Designing a minibinder against a charged helical face of acetylglutamate kinase

The target is acetylglutamate kinase from Bacillota, possibly only one domain of it. The site is built mostly from helices, and its chemistry is mixed. Y113, L116, V97, V109 and I94 offer apolar surface, while K93, K104, K108, R115 and R123 bring positive charge and D90 and D100 bring negative charge. A binder has to cover the greasy patches without stranding the charges around them. Everything said here about structure or binding was computed, and none of it was measured.

Target sequence: MLLVMVSTAAGYWKYHFANYGQMNLMNELRKLWTEHMYWTRLFLISSLSGLPDLEVTTNRLLRNPSDFSKVLEVFYGKQKAETFRSLLEDHLKIAAVIVDQTMKGNEKVTEQYARLWYSNADRIAAFLASINPCWSEEEWKNLLYEHLKMTGEELAARLTGDFINDGIIFDRIEEQGLAMADVMAAGMINQFDI

The binder is a small helical protein of 83 residues. At the start, its F50, I53 and D54 on helix 3 faced Q112, Y113 and R115 of the target. On helix 4, D65 paired with R123, I68 lay against L116, and K69 and L72 met D90. On helix 5, L80 covered V97, V109 and Y113.

Starting binder sequence: SKKSRRDKLEEALARAAAGNEDIGEALIEAFDDADDDDDDDDDDILDIAFDAIDNPSDYTSEEEDILIKYLLSDKGIELLAAL

A model of the two together, with the target as the first chain:
Amino acid sequence: MLLVMVSTAAGYWKYHFANYGQMNLMNELRKLWTEHMYWTRLFLISSLSGLPDLEVTTNRLLRNPSDFSKVLEVFYGKQKAETFRSLLEDHLKIAAVIVDQTMKGNEKVTEQYARLWYSNADRIAAFLASINPCWSEEEWKNLLYEHLKMTGEELAARLTGDFINDGIIFDRIEEQGLAMADVMAAGMINQFDI
Amino acid sequence: SKKSRRDKLEEALARAAAGNEDIGEALIEAFDDADDDDDDDDDDILDIAFDAIDNPSDYTSEEEDILIKYLLSDKGIELLAAL
């Protein structure tokens, strides 16, 4: 049994004894959500700076939903894992269009896709709540909205060359990603008696 | 005023439900099967998809899903990037 510190959706730290299965799940989800945040940032950097690694970076980012699906499939089966994979893939593709259209100055299309992005977040929150009674739809919506808002702030900071705020914002983005991972892990531990 | 486009959406949903086409292909096929000499079928689908974003209450959840999947397909993203 291992002593671990966990972040909760209430924003406080709690020491908890975890068995190996609990620790392994927490580690896998923290890895997946952190990779989500970091590969999104690498994508933003490559896109906005016109770097020649953009295609490779984009392909790696778009693998993230499949990696999530592999973990979720173990607990929820292929159909539910595929639904989450598809929703998360849409989330990333919408973000990519927002970046591209923002760079082109297409404000109307950018606004349309921003609304689509939040609608997609609603669908993710509703889906997660539908498969795990320990997951609140309102809580997931709040987590996802904050993630979308901070990702938009990250984009804006980089576009204006505000690299000091860019760094500050990304520390918060990472902390949010770890909080989302811990909420996801806690609900799965409770639902499956891990 | 958009009845024929709605009939095409209903056909696309039926094709996707039949299980042998992805949603984007079903939408393209439904719009292609109309007797048209117009090579702007992709523009028609884009117009409907943007209308669904702007006026979501005019569309069912299933219609929104197929149009959103088209927008995010490789074809949809390619067309949008060309704008």

The first design combined D54A and K69H. D54 had formed a hydrogen bond to the target's Q112 and a salt bridge with R115, while K69 had hydrogen-bonded to S86 and paired with D90. The pair of substitutions was predicted to make the binder bind the target worse, so the starting design was kept. Neither new residue could be placed reliably at the site. A likely reason is lost charge pairing, since alanine has no charge and histidine is at most weakly positive, but the two losses cannot be separated.

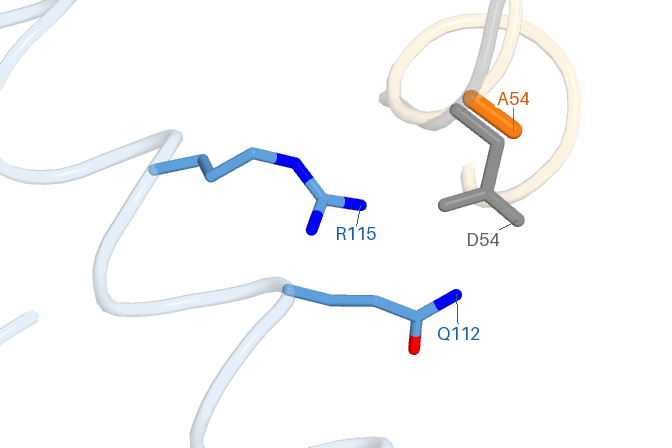
Close-up of D54A, with the variant laid onto the earlier design's pose and target residues Q112 and R115 drawn; the old side chain is gray, the new one orange and the target blue. Only one of the repeated predictions is pictured each time, with dashes for its possible hydrogen bonds; only those that persist from model to model count as bonds in the text.

The next design carried G76A and L80A, both on helix 5. G76 had no steady contact with the target, and L80 had covered V97, V109 and Y113. With both in the binder, predicted affinity for the target rose, and this became the best design so far. A76 grazed Y113, A80 kept only V109, and the binder shifted in its pose, bringing I53 against R115 and L116 and I68 against R123. The smaller side chain at 80 may have allowed a closer fit, although the shared shift hides what each substitution did.

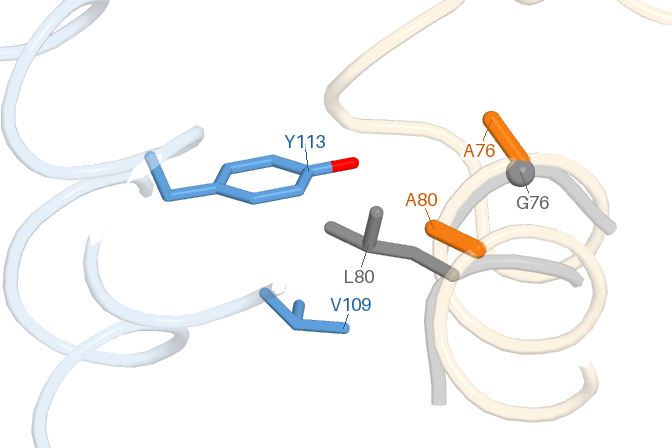
Close-up of L80A and G76A, with the old binder laid onto the new pose and target residues V109 and Y113 drawn.

L71Y came next, alone. L71, on helix 4, had lain against L116, and its backbone had hydrogen-bonded to Y113. The result was probably a much worse binder, by prediction, and the best design so far stayed in place. Y71 had no dependable position at the interface. Tyrosine is larger than leucine and carries a polar hydroxyl, so it may not have suited the space.

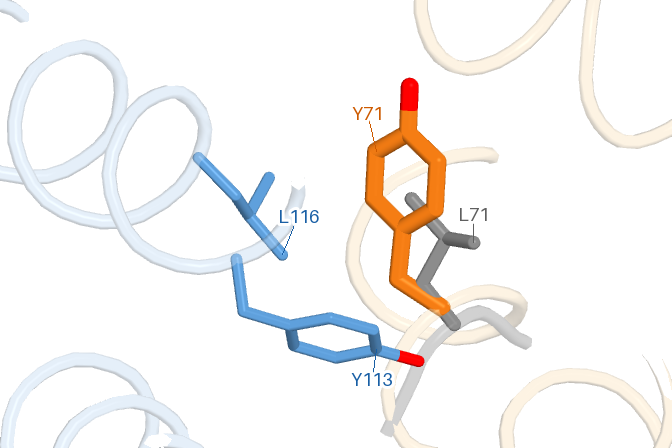
Close-up of L71Y, with target residues Y113 and L116 drawn.

Then I68T and A81E were made together. I68 had rested on L116 and R123, and A81 had only grazed Q101, N106 and V109. Compared with the best design so far, this binder was predicted to grip the target more firmly, and it was carried forward. T68 now met D90 and L116. E81 formed a salt bridge with K104 and a hydrogen bond to Q101, though it also sat near the like charge of D100. The new pairing with K104 is a plausible source of the gain, but I68T was not tested apart from it.

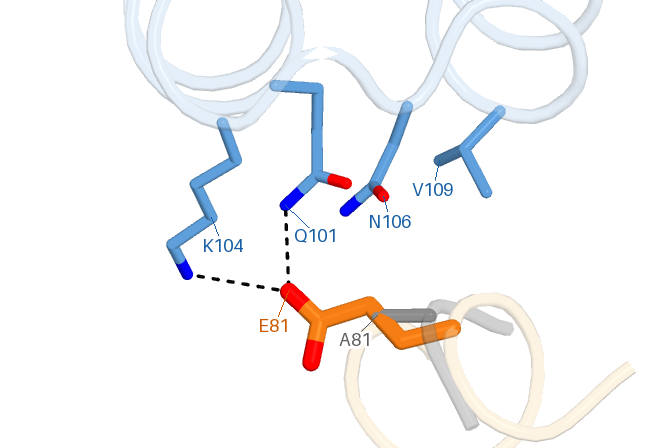
Close-up of A81E, with target residues Q101, K104, N106 and V109 drawn.

The following design had A30E and I53V. A30, on helix 2, touched nothing on the target, and I53 lay against R115 and L116. The predicted verdict on binding was favorable, and the design became the new best. E30 still touched nothing, and V53 kept both of its neighbors, R115 and L116. The contacts therefore do not explain the improvement, nor do they show which substitution produced it.

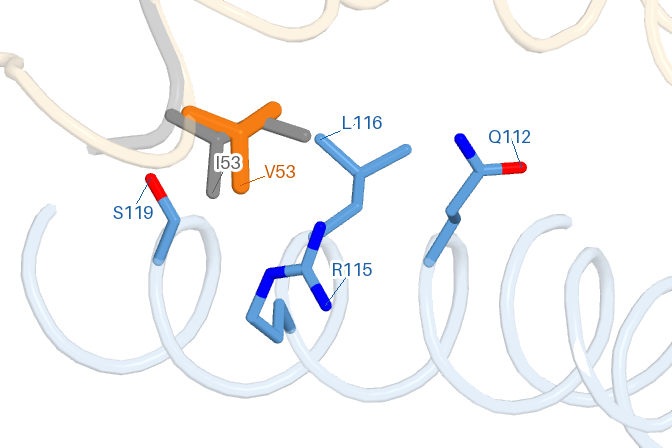
Close-up of I53V, with target residues Q112, R115, L116 and S119 drawn.

F50Q and V53F then changed two neighbors on helix 3. F50 had covered Q112 and Y113, and V53 had covered R115 and L116. Together they were predicted to make the binder bind the target far worse, and they were dropped. Q50 moved to R115, and F53 kept only L116. Nothing at either position now covered Y113, and polar glutamine is a poor stand-in for an apolar ring, though the larger F53 may share the blame.

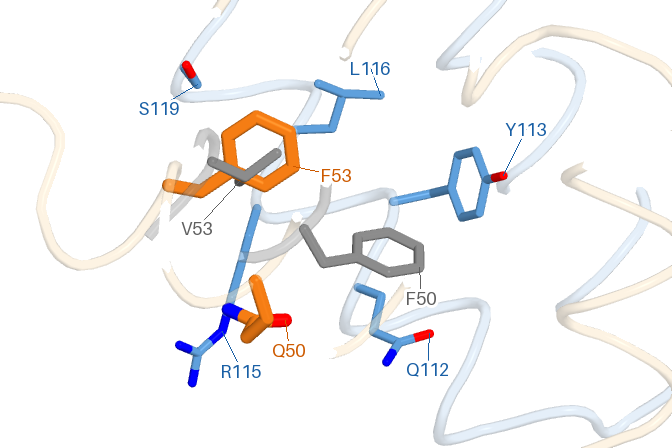
Close-up of V53F and F50Q, with target residues Q112, Y113, R115, L116 and S119 drawn.

L71Y was tried again, now in the improved binder. Here L71 lay against both Y113 and L116, with its backbone still hydrogen-bonded to Y113. Predicted affinity for the target fell sharply, and the best design so far was unchanged. This time Y71 kept all of those contacts, but its surroundings suffered: F50 left Y113 for R115, T68 lost L116, and K69 no longer lay against D90. The bulkier ring may have pushed its neighbors out of place.

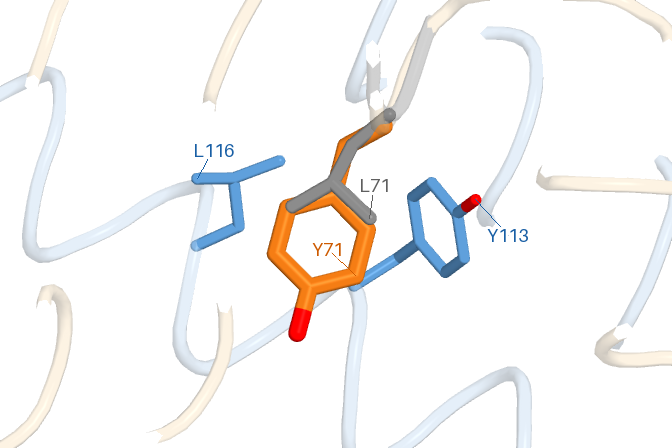
Close-up of L71Y in the improved binder, with target residues Y113 and L116 drawn.

Another design put histidine at two positions, F50H and L71H. F50 had covered Q112 and Y113, while L71 had covered Y113 and L116 and made its backbone hydrogen bond. This was probably a far worse binder, by prediction, and it was not kept. Neither histidine settled into a trustworthy position. Both substitutions traded apolar surface for a more polar ring, which probably suits Y113 and L116 less well.

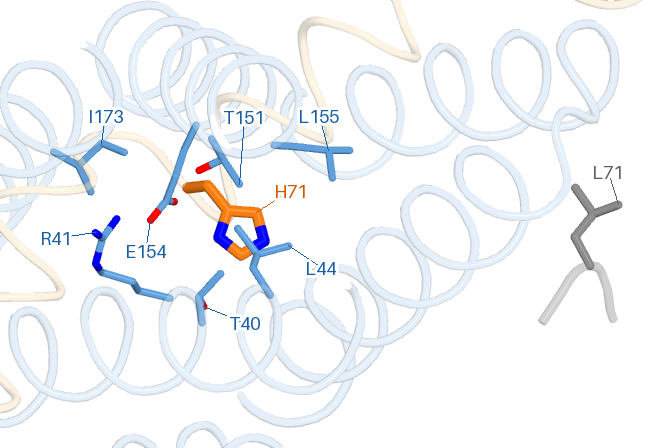
Close-up of L71H, with the variant laid onto the earlier design's pose and target residues T40, R41, L44, T151, E154, L155 and I173 drawn.

A34S altered a loop residue that had no steady contact with the target. The resulting binder was predicted to grip the target just as firmly as the best design so far, which was retained. S34 touched nothing either, so a small change away from the interface plausibly had little to act on.

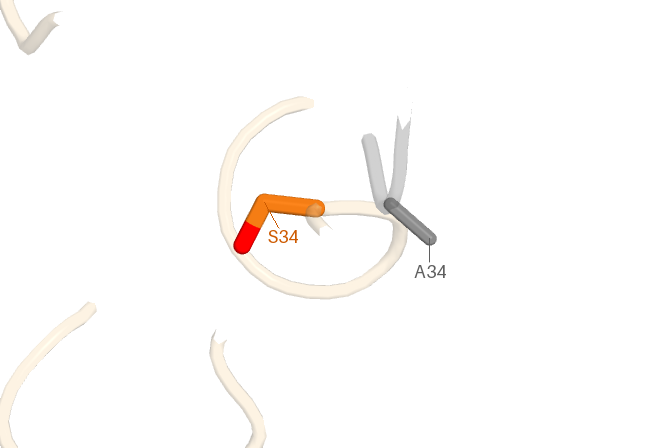
Close-up of A34S, with no target residue close enough to be drawn.

F50I tested position 50 by itself, replacing the phenylalanine that covered Q112 and Y113. The predicted verdict on binding was unfavorable, and the substitution was not carried forward. I50 reached Q112, R115 and L116 but not Y113. The pose shifted: L46 moved onto Q112 and Y113, while V53 lost R115 and L116. Isoleucine is apolar but has no aromatic ring, so it may not have replaced what phenylalanine offered Y113.

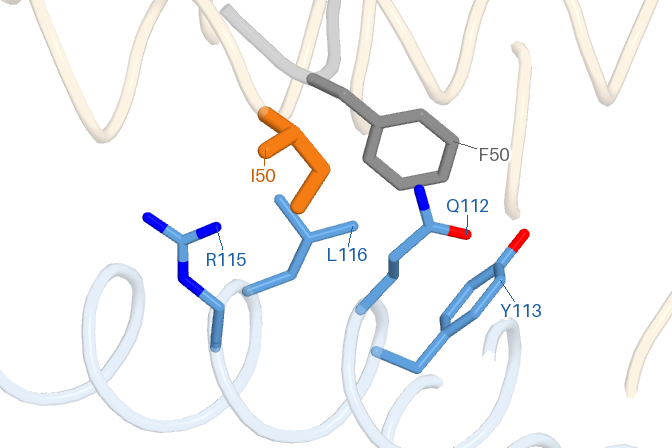
Close-up of F50I, with target residues Q112, Y113, R115 and L116 drawn.

T68Q and A80W enlarged two side chains at once. T68 had met D90 and L116, and A80 had met V109. The pair was predicted to make the binder bind the target much worse, so the best design so far stood. Yet the contacts had grown: Q68 kept L116 and hydrogen-bonded to R123, and W80 spread over K108, V109 and Q112. K69, however, lost its packing against D90. Added bulk may have cost more in fit than it gained in contact, with the blame shared between the two.

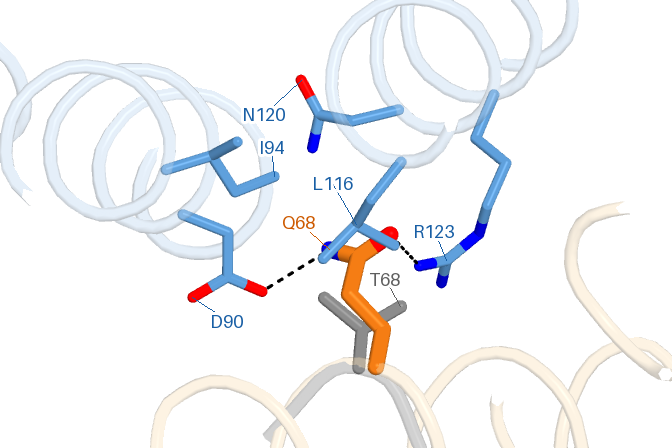
Close-up of T68Q, with target residues D90, I94, L116, N120 and R123 drawn.

G19L lay on helix 1, where G19 touched nothing on the target. With it in the binder, predicted affinity for the target rose, and the design became the new best. L19 made no steady contact either, so any benefit must be indirect. Leucine favors helices far more than glycine does, and a steadier helix 1 is a reasonable guess.

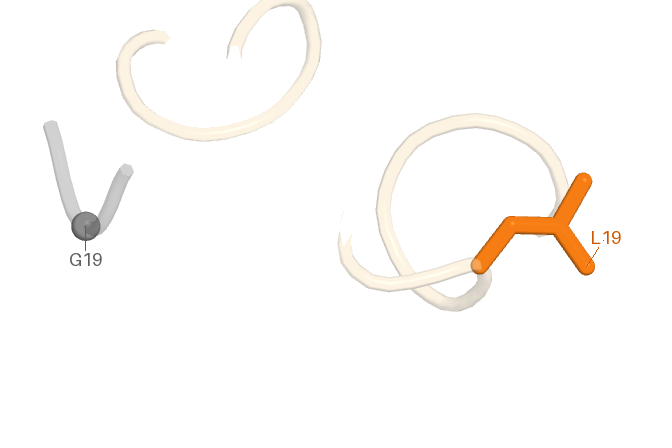
Close-up of G19L, with the old binder laid onto the new pose and no target residue close enough to be drawn.

L71R and L83W came as a pair. L71 had covered Y113 and L116, with its backbone hydrogen bond to Y113, and L83 had only grazed K108. The outcome was probably a much worse binder, by prediction, and the pair was set aside. Neither new side chain could be located with confidence. A long, charged arginine is a poor match for the apolar surface L71 had covered, though L83W may have contributed.

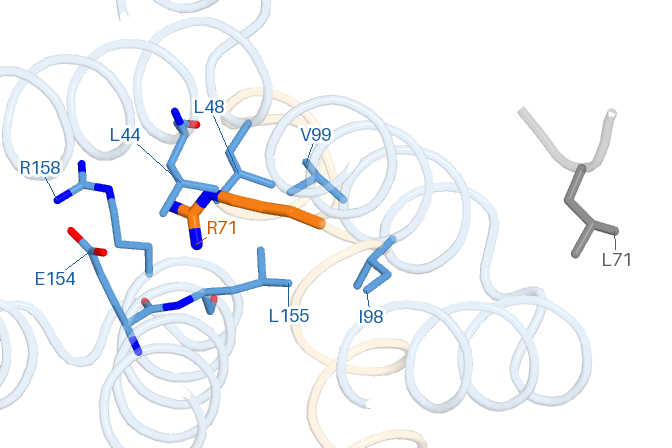
Close-up of L71R, with the variant laid onto the earlier design's pose and target residues L44, L48, I98, V99, E154, L155 and R158 drawn.

E64Q and L71W followed. E64 had formed a salt bridge with R123, and L71 had its usual place against Y113 and L116. Compared with the best design so far, this binder was predicted to grip the target far less firmly, and it was rejected. W71 kept the old contacts and added Q112, while Q64 still touched R123 without the charge pairing. F50, however, lost Y113. The large tryptophan may have crowded it out, though E64Q was changed too.

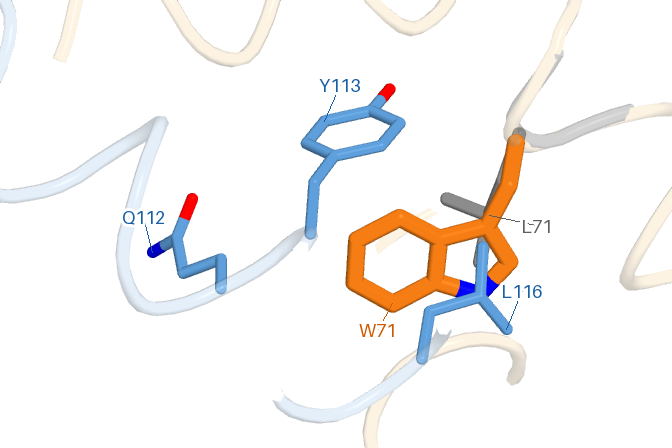
Close-up of L71W, with target residues Q112, Y113 and L116 drawn.

E64Q returned with a different partner, I77V. E64 had paired with R123, and I77 had lain against V97 and Y113. The predicted verdict on binding was neutral, and the best design so far was kept. V77 held both of its contacts. Q64 only grazed R123, but S61 gained hydrogen bonds to that arginine, which may have made up for the lost charge pair.

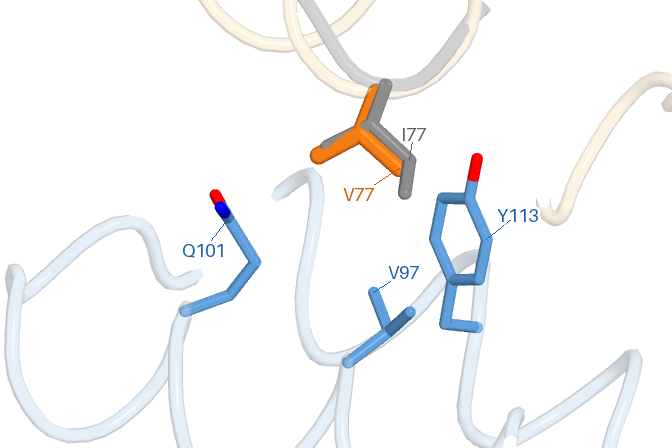
Close-up of I77V, with target residues V97, Q101 and Y113 drawn.

K69Y and L71V changed two residues of helix 4. K69 had hydrogen-bonded to S86 and paired with D90, and L71 had covered Y113 and L116. They were predicted to make the binder bind the target far worse, and neither was adopted. Y69 had no steady contact, V71 kept only its backbone hydrogen bond to Y113, and the pose shifted. Losing the positive charge near D90 and some apolar bulk near L116 could both have mattered.

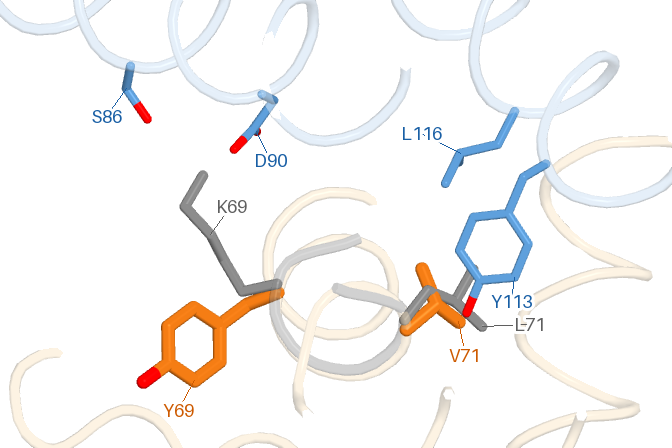
Close-up of L71V and K69Y, with target residues S86, D90, Y113 and L116 drawn.

The best design overall was therefore the one completed by G19L. It carries G19L, A30E, I53V, I68T, G76A, L80A and A81E, and it was predicted to bind far better than the starting design.

Final binder sequence: SKKSRRDKLEEALARAAALNEDIGEALIEEFDDADDDDDDDDDDILDIAFDAVDNPSDYTSEEEDILTKYLLSDKAIELAEAL

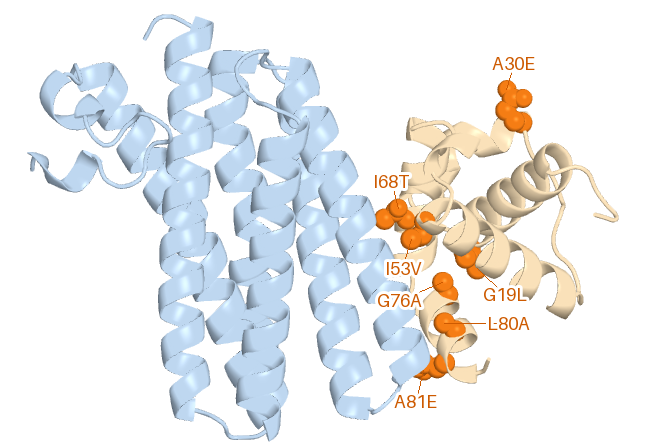
The whole final complex, with the target pale blue, the binder pale orange and the side chains that differ from the start shown as orange spheres.

What does this target want from a binder? The predictions favor an apolar core around Y113 and L116. Position 71 wants leucine: tyrosine failed there twice on its own, and histidine, arginine, tryptophan and valine all failed in company. Position 50 wants phenylalanine over Y113. Isoleucine alone was worse, and glutamine and histidine fared badly in pairs. Valine served well at 53, against R115 and L116, while phenylalanine there appeared only in a failed pair.

Around that core, the predictions favor matched charge: lysine at 69 facing D90, glutamate at 81 facing K104 and, more tentatively, aspartate at 54 facing R115. Glutamate at 64 pairs with R123 but looks less critical, since glutamine was tolerated alongside I77V. Small side chains seem to suit 68 and 80, where threonine and alanine came in with gains and the larger glutamine and tryptophan failed together. The things to avoid are bulk or polarity at 71, loss of the aromatic ring at 50, and loss of the positive charge at 69. Finally, G19L is a reminder that a residue far from the target can still matter, even when the contacts cannot say why.